Client: Which surface of the target, ribonuclease P protein component 2 from a Candidatus Woesearchaeota archaeon, does this small binder cover? Here are the two starting sequences.
Target: MKPLLPSLRERKRYLVYEIISNGPIQDTKTVSKTFWSAFNRYLGELGCSQAGIMILEDKYNKQNQRGVIRVNNKFVDKIIANLALIDNIDNQKTIVNTVGVSGTLKKAQGKYIAA
Starting binder: ESLLKKLVNHLKQLVKAFYKTGFDKKEFFKELKKKIDIILDFLKDNGKDSDEKFKNIKERGKELIEKFENQ

Predicted starting complex, target first:
Amino acid sequence: MKPLLPSLRERKRYLVYEIISNGPIQDTKTVSKTFWSAFNRYLGELGCSQAGIMILEDKYNKQNQRGVIRVNNKFVDKIIANLALIDNIDNQKTIVNTVGVSGTLKKAQGKYIAA
Amino acid sequence: ESLLKKLVNHLKQLVKAFYKTGFDKKEFFKELKKKIDIILDFLKDNGKDSDEKFKNIKERGKELIEKFENQ
């Protein structure tokens, strides 16, 4: 059995999302809970495990309501779709857009989160 | 980026999701209908419902729903 090269095995992507809402959405725990509920509903437990989802709560910018999710590259489009279907966070009508996707956290933050 | 541009981009992401995911088509279609209504409500709440692009989004949304319903 030959080991796979790291670059061929699992590539991570850093997805920057934005929450559009009329009132502020500042509770990162509620955001994460809502995202996990959506991921489990449409991907199931196996799909979530395969997607390698990591919600980076400490990178959430409350001023522009943008945050970062790390995900396996093969699941990026499914996560974009899942987020796009979210319609309520913290009892507020919401839209969750994907602003961009980067190969590193540094690029994601610099390009899409920094003001 | 204006709210209108963000919502147009969001609609594009919904369409892309349909073509690029293995989501159940029936479930996705139900959620797509709800999401289009939410987009239109956001535009109304922000005083954009007389804008030409609002009417275009509404018409495009109806066309998209009809297209998915026939598949």
């Amino acid at each position: 059995m030959k080991p796979l090269l790291p670059s061929l095995r699992e590539r991570k992507r850093y997805l920057v999302y934005e929450i559009i809402s009329n009132g502020p959405i500042q509770d990162t725990k509620t955001v994460s809970k809502t995202f996990w509920s959506a991921f489990n509903r449409y991907l199931g437990e196996l799909g979530c495990s395969q997607a390698g989802i990591m919600i980076l709560e400490d990178k959430y910018n409350k001023q522009n309501q943008r945050g970062v999710i790390r995900v396996n590259n093969k699941f990026v489009d499914k996560i974009i779709a899942n987020l796009a279907l979210i319609d309520n966070i913290d009892n507020q009508k919401t839209i969750v857009n994907t602003v961009g996707v980067s190969g590193t956290l540094k690029k994601a933050q610099g390009k899409y989160i920094a003001a | 980026e204006s709210l209108l541009k963000k919502l147009v981009n969001h609609l594009k992401q919904l369409v892309k999701a349909f073509y690029k995911t293995g989501f159940d088509k029936k479930e996705f279609f139900k959620e797509l209908k709800k999401k289009i209504d939410i987009i239109l409500d956001f535009l109304k709440d922000n005083g954009k419902d007389s804008d030409e692009k609002f009417k275009n989004i509404k018409e495009r949304g109806k066309e998209l729903i009809e297209k998915f319903e026939n598949q």

Consultant: It covers a patch where strands meet a helix. On the target, Ile20 and the strand from Ile95 to Thr98 form one side, and the helix carrying Ala81, Ala84 and Leu85 forms the other. Charged target residues ring this greasy middle: Glu18, Arg41, Asp77, Asp87 and Lys93. The binder lays two helices across it. Everything we discuss, structures and changes in binding alike, is a model's computed expectation; none of it has been observed in an experiment.

Client: In the parent sequence, binder Lys6 packs on target Glu18 and Ile20, forms a salt bridge with Glu18, and its backbone hydrogen-bonds to Asn97. Binder Glu31 packs on target Leu85, near the like charge of Asp87. Say we engineer p.Lys6Glu and p.Glu31Phe into the binder. Gain, loss, or no real change in predicted binding?

Consultant: A predicted loss, so the parent sequence stays. Glu6 now sits near target Glu18, like charge facing like, while Phe31 packs on target Ala84 and Leu85. The charge reversal is the likelier culprit, though this design doesn't separate the two replacements.

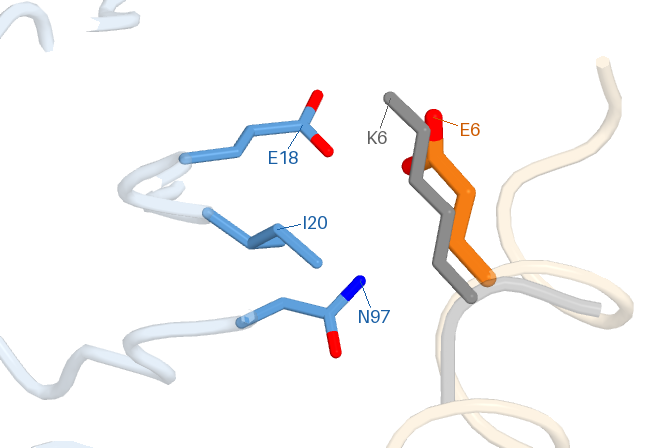
Close-up of p.Lys6Glu, with the old side chain gray, the new one orange and target residues Glu18, Ile20 and Asn97 blue. Each close-up shows one of several predicted models, with close polar atoms joined by dashes; the text counts only contacts that most of the models share.

Client: Take position 31 alone, where binder Glu31 packs on target Leu85 close to Asp87. With p.Glu31Trp, is predicted binding to the target tightened or loosened?

Consultant: Seemingly neither, and the parent sequence is kept. Trp31 still packs on target Leu85. Elsewhere, binder Gln13 and Asp41 gain polar contacts with target Asn97 and Lys93, while Lys6, Leu7 and His10 each lose one contact. A large aromatic ring seems tolerated here, probably because Leu85 offers it a nonpolar partner.

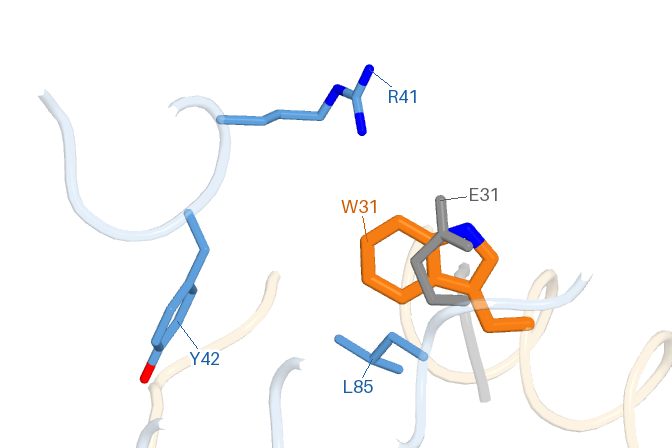
Close-up of p.Glu31Trp beside target residues Arg41, Tyr42 and Leu85.

Client: Binder His10 packs on target Ala84, Ile95 and Asn97, and hydrogen-bonds to Asn97 and to the backbone of Ala84. Binder Ala17 packs on target Ala81. Would you be able to tell me whether p.His10Leu with p.Ala17Lys damages the modelled interface?

Consultant: Yes, predicted binding suffers badly, and the design is dropped. The model gives no placement firm enough to read new contacts from. Leucine can't replace histidine's hydrogen bonds, and lysine brings a charge to a spot where a small nonpolar residue met an alanine. Either could contribute; the pair can't be split.

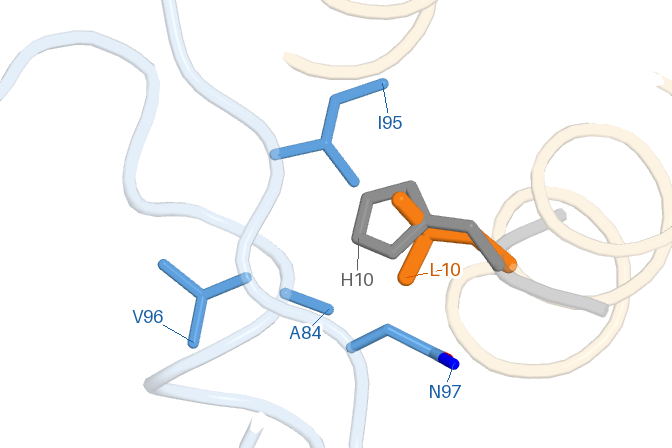
Close-up of p.His10Leu near target residues Ala84, Ile95, Val96 and Asn97.

Client: Back to binder Glu31, on target Leu85 and near Asp87. Does p.Glu31Gln leave the predicted affinity of the binder intact?

Consultant: Yes, the predicted affinity is intact, and the parent sequence carries on. Gln31 keeps the contact with target Leu85, although binder His10 loses its hydrogen bond to the backbone of Ala84. Removing the negative charge near Asp87 brings no visible benefit, so that repulsion is probably weak.

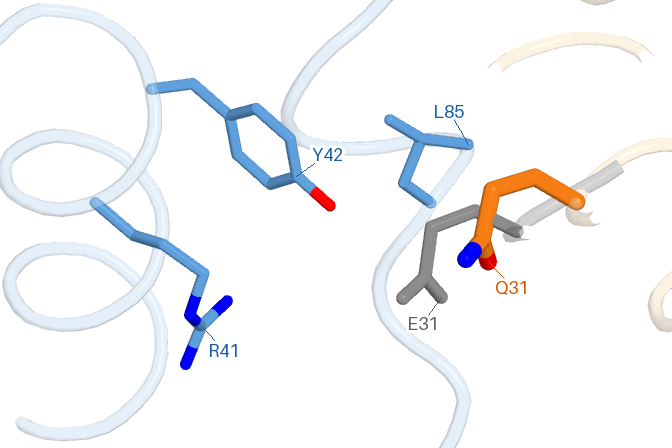
Close-up of p.Glu31Gln beside target residues Arg41, Tyr42 and Leu85.

Client: Next, three at once: p.Lys6Tyr, p.His10Thr and p.Ile38Trp. Lys6 has its salt bridge with target Glu18, His10 its hydrogen bonds to Asn97 and the Ala84 backbone, and Ile38 packs on target Asp87 and Lys93. I was wondering whether this makes the binder a weaker one, as predicted.

Consultant: Yes, a weaker binder by the prediction, so it isn't carried forward. The new contacts can't be read with confidence. Tyrosine has no positive charge to pair with Glu18, which may matter, but the three replacements arrive together and none can be blamed alone.

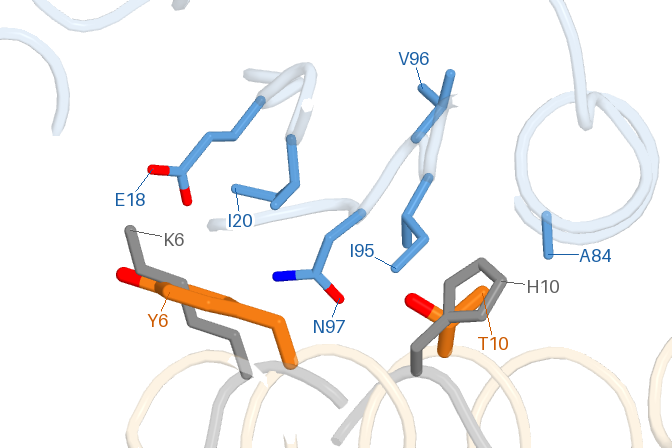
Close-up of p.Lys6Tyr and p.His10Thr, with target residues Glu18, Ile20, Ala84, Ile95, Val96 and Asn97.

Client: Say we engineer p.Asn9Asp, p.Leu14Asn and p.Phe42Leu into the binder. Asn9 only grazes target Asn97, Leu14 packs on Ala84, and Phe42 spreads over target Ile20, Ser21, Asn22, Lys93, Thr94 and Ile95. Gain, loss, or no real change in predicted binding?

Consultant: A large predicted loss; the parent sequence holds. Again the modelled placement is too uncertain to list contacts. The design puts a polar side chain where Leu14 met an alanine and gives up the aromatic ring at 42, so reduced nonpolar contact is a reasonable suspicion, shared among the replacements.

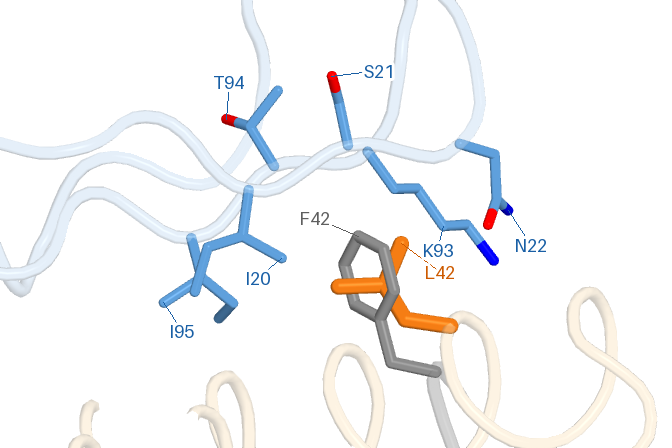
Close-up of p.Phe42Leu near target residues Ile20, Ser21, Asn22, Lys93, Thr94 and Ile95.

Client: Binder Glu27 forms a salt bridge with target Arg41. With p.Glu27Gly, is predicted binding tightened or loosened?

Consultant: Neither, as far as the prediction shows, and the parent sequence is unchanged. Gly27 has no lasting contact with the target, and the hydrogen bond from the backbone of binder Lys6 to Asn97 also goes. The salt bridge with Arg41 apparently adds little, perhaps because it lies at the charged rim.

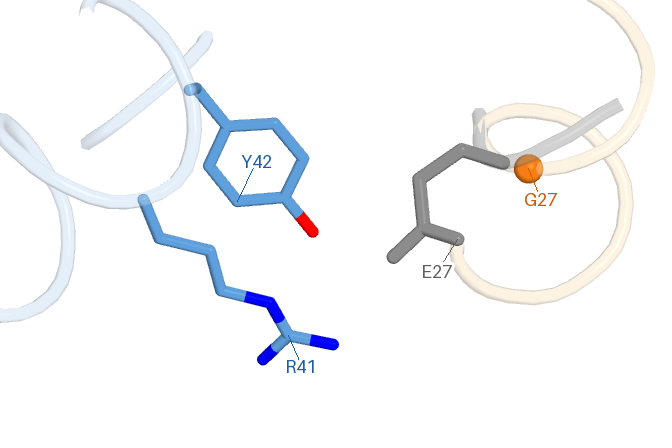
Close-up of p.Glu27Gly near target residues Arg41 and Tyr42.

Client: Position 10 on its own, then. His10 packs on target Ala84, Ile95 and Asn97 and hydrogen-bonds to Asn97 and the Ala84 backbone. Does p.His10Asn damage the modelled interface?

Consultant: No, it likely benefits binding, according to the prediction, and this design becomes the parent sequence. Asn10 packs on target Ile95 and its side chain hydrogen-bonds to the backbone of Val96. Binder Asn9 gains a hydrogen bond to Asn97, and Leu14 now packs on Leu85. A few contacts of Lys6, Phe23 and Lys35 disappear. Asparagine is smaller than histidine yet still polar, which plausibly suits this strand.

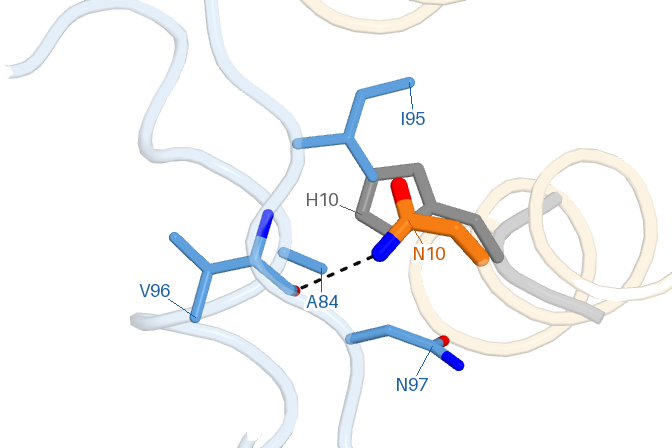
Close-up of p.His10Asn with target residues Ala84, Ile95, Val96 and Asn97.

Client: In this new parent sequence, binder Asn9 hydrogen-bonds to target Asn97, Thr21 packs on Lys78, and Glu27 hydrogen-bonds to Tyr42. Do p.Asn9Thr, p.Thr21Arg and p.Glu27Ile together leave the predicted affinity intact?

Consultant: Yes, it is predicted to stay about where it was, and the parent sequence remains. Thr9 only brushes target Asn97, Arg21 still packs on Lys78, and Ile27 makes no steady contact. Binder Asn10 gains hydrogen bonds to Asn97, which may offset the losses, though the combined result can't show what each replacement does.

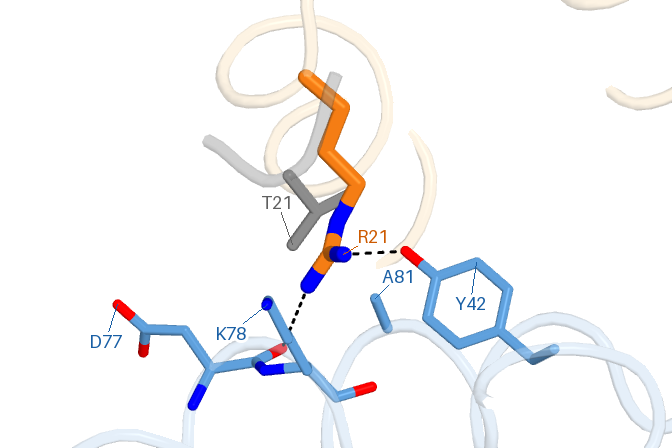
Close-up of p.Thr21Arg near target residues Tyr42, Asp77, Lys78 and Ala81.

Client: Now p.Thr21Val with p.Phe29Leu. Thr21 packs on target Lys78, while Phe29 has no steady contact with the target. Is the result predicted to be a weaker binder?

Consultant: Not weaker; far stronger, in fact, by the prediction, so this is the new parent sequence. Val21 still packs on target Lys78, and Leu29 still doesn't touch the target. The contacts therefore don't explain so large a gain. Leu29 may improve the packing inside the binder, but that is a guess, and credit can't be divided between the two.

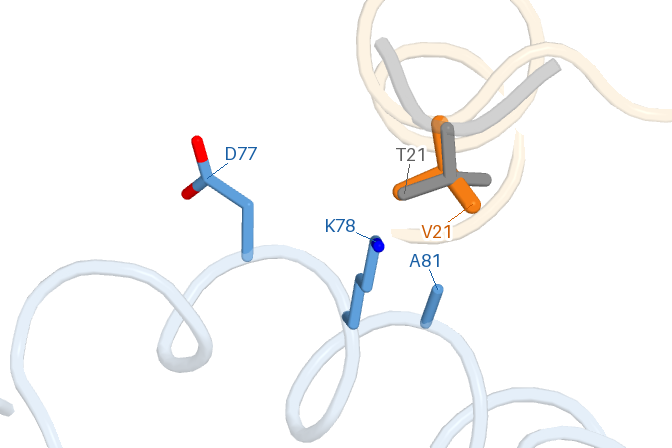
Close-up of p.Thr21Val with target residues Asp77, Lys78 and Ala81.

Client: Binder Asn9 hydrogen-bonds to target Asn97. Say we engineer p.Asn9Leu. Gain, loss, or no real change in predicted binding?

Consultant: No real change is predicted, and the parent sequence stays. Leu9 packs on target Asn97 instead of hydrogen-bonding to it. The backbones of binder Lys6 and Asn10 gain hydrogen bonds to Asn97, while Gln13 loses its own. Those shifts may balance out.

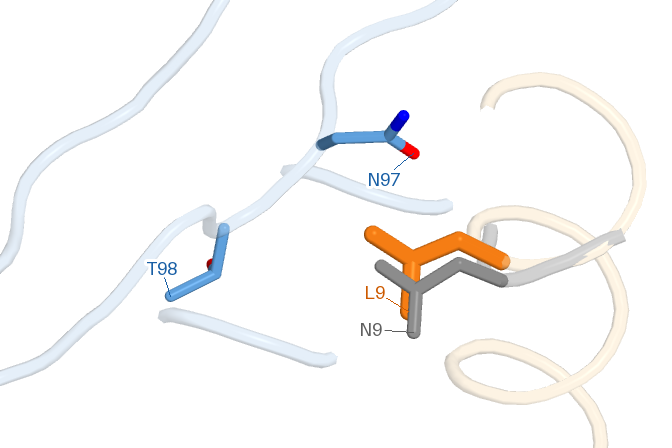
Close-up of p.Asn9Leu with target residues Asn97 and Thr98.

Client: Two positions with no steady target contact: Leu4 and Leu32. With p.Leu4Val and p.Leu32Tyr, is predicted binding tightened or loosened?

Consultant: Loosened, by the look of the prediction, so the parent sequence is retained. Neither Val4 nor Tyr32 touches the target, so the interface offers no explanation. A disturbance of the binder's own packing is possible, since both replacements change side-chain size.

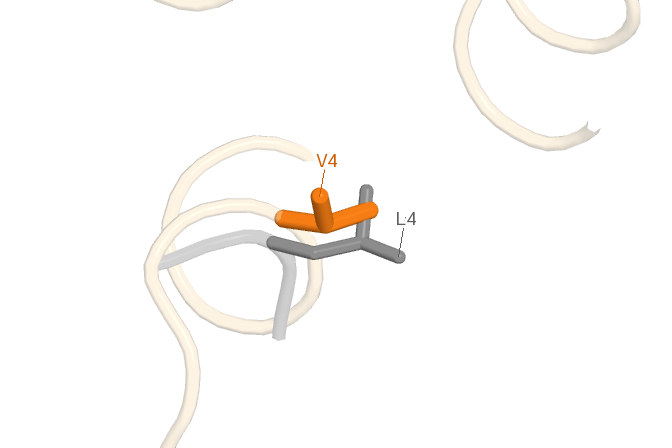
Close-up of p.Leu4Val, with no target residue near enough to be drawn.

Client: Binder Asn10 packs on target Ile95 and hydrogen-bonds to the Val96 backbone; Phe42 covers Ile20, Ser21, Asn22, Lys93, Thr94 and Ile95. Does p.Asn10Asp with p.Phe42Ile damage the modelled interface?

Consultant: Yes, predicted binding suffers severely, and the design is set aside. Asp10 keeps target Ile95 but loses the hydrogen bond to Val96, and Ile42 keeps only Ile95 of all that Phe42 covered. The salt bridge between binder Asp45 and target Lys93 goes too. The smaller, non-aromatic side chain at 42 probably covers less, but Asp10 may share the blame.

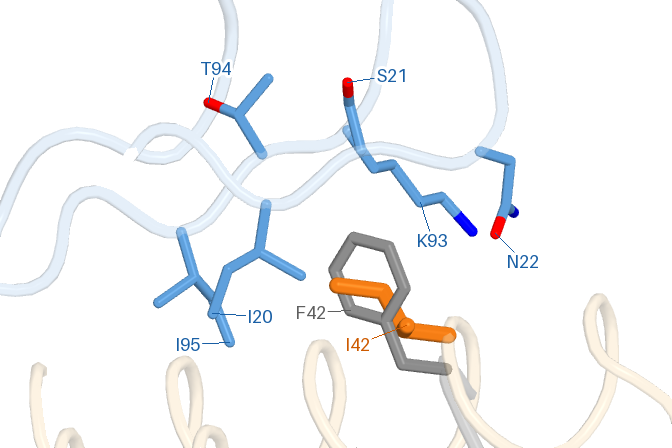
Close-up of p.Phe42Ile with target residues Ile20, Ser21, Asn22, Lys93, Thr94 and Ile95.

Client: Next, p.Leu7Phe, p.Phe23Ile and p.Asp45Glu. Leu7 packs on target Ile95, Phe23 on Ala81 and Leu85, and Asp45 has a hydrogen bond to Asn22 and a salt bridge with Lys93. Is the predicted affinity left intact?

Consultant: No, the predicted affinity increases, and this design becomes the parent sequence. Phe7 packs on target Ile20 as well as Ile95, Ile23 moves to Tyr42, and Glu45 keeps both polar contacts. Binder Lys16 also gains a salt bridge with Asp77 and packs on Ile80. The larger nonpolar side chain at 7 may help, but the three replacements aren't separated.

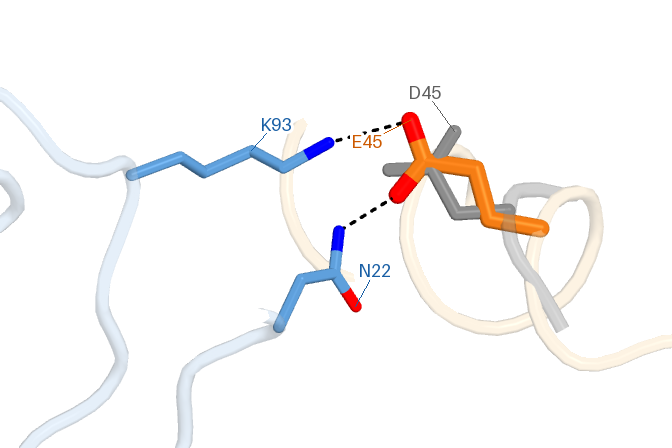
Close-up of p.Asp45Glu with target residues Asn22 and Lys93.

Client: Binder Asp41 only skims target Lys93. Does p.Asp41Glu make this a weaker binder, as predicted?

Consultant: Not weaker, just equivalent in the prediction, so the parent sequence stands. Glu41 does form a salt bridge with target Lys93, its longer side chain presumably helping it reach. Binder Glu45 already pairs with that lysine, which may be why a second partner adds little.

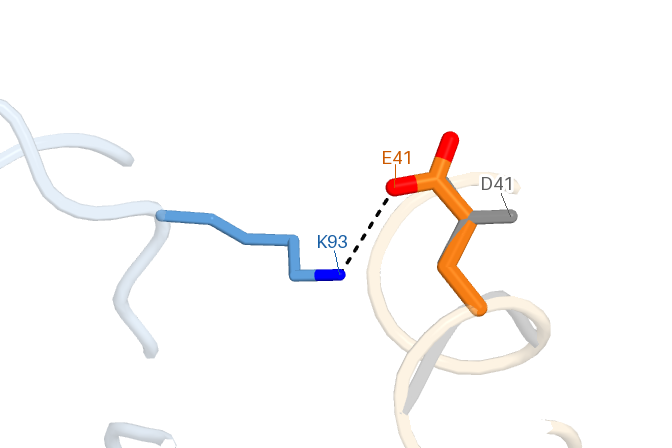
Close-up of p.Asp41Glu with target residue Lys93.

Client: Say we engineer p.Ile38Ala, p.Ile39Ala and p.Phe42Ala. Ile38 packs on target Asp87 and Ile95, Ile39 barely reaches Ile95, and Phe42 packs on Ser21, Asn22, Lys93, Thr94 and Ile95. Gain, loss, or no real change in predicted binding?

Consultant: A large predicted loss, and the parent sequence is kept. The model finds no reliable placement, so new contacts can't be described. Three large nonpolar side chains shrink to alanine together, which likely strips nonpolar surface from the second helix; their shares remain unknown.

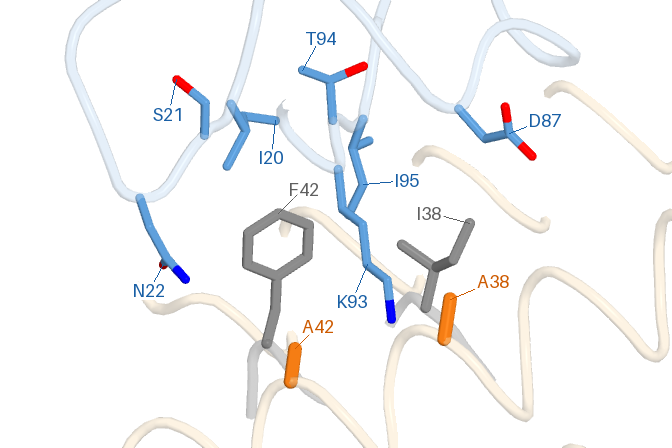
Close-up of p.Ile38Ala and p.Phe42Ala near target residues Ile20, Ser21, Asn22, Asp87, Lys93, Thr94 and Ile95.

Client: Which design is best overall, then?

Consultant: The one that brought in Phe7, Ile23 and Glu45, on top of Asn10, Val21 and Leu29. It is predicted to bind far better than the starting binder.
Best design: ESLLKKFVNNLKQLVKAFYKVGIDKKEFLKELKKKIDIILDFLKENGKDSDEKFKNIKERGKELIEKFENQ

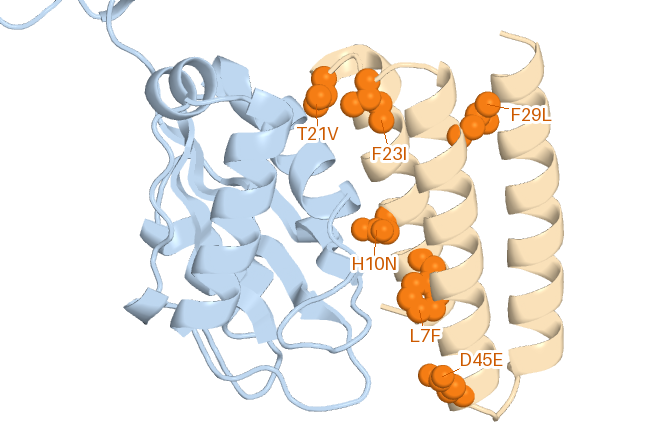
The whole final complex, target pale blue and binder pale orange, with side chains that differ from the start as orange spheres.

Client: So what does this target want from a binder?

Consultant: The predictions favor a nonpolar centre. Phe42 lies over target residues 21, 22 and 93 to 95, and every design that replaces it with leucine, isoleucine or alanine is predicted to fall sharply, though always with other changes alongside. Phe7 on Ile20 and Ile95, Leu14 on Ala84 and Leu85, and Ile38 on Asp87 and Ile95 fit the same picture, with the same caution about combined replacements.

Position 10 favors a compact, neutral, polar side chain: asparagine is the one clear gain from a single replacement. Leucine, threonine and aspartate there all appear in losing designs, each with company. Val21 with Leu29 is a favored pair, for reasons the contacts don't reveal.

Around the rim, charges should oppose the target's: lysine at 6, 16 and 20 facing Glu18 and Asp77, and an acid at 45 facing Lys93. Of these, only positions 6 and 45 are varied, and never alone. Positions 9, 27, 31 and 41 look forgiving to the single replacements tried, so they are poor places to expect large gains.

What the predictions advise against is acid at 6 near Glu18, shrinking the nonpolar side chains of the second helix, and altering Leu4 and Leu32 together, even though neither touches the target.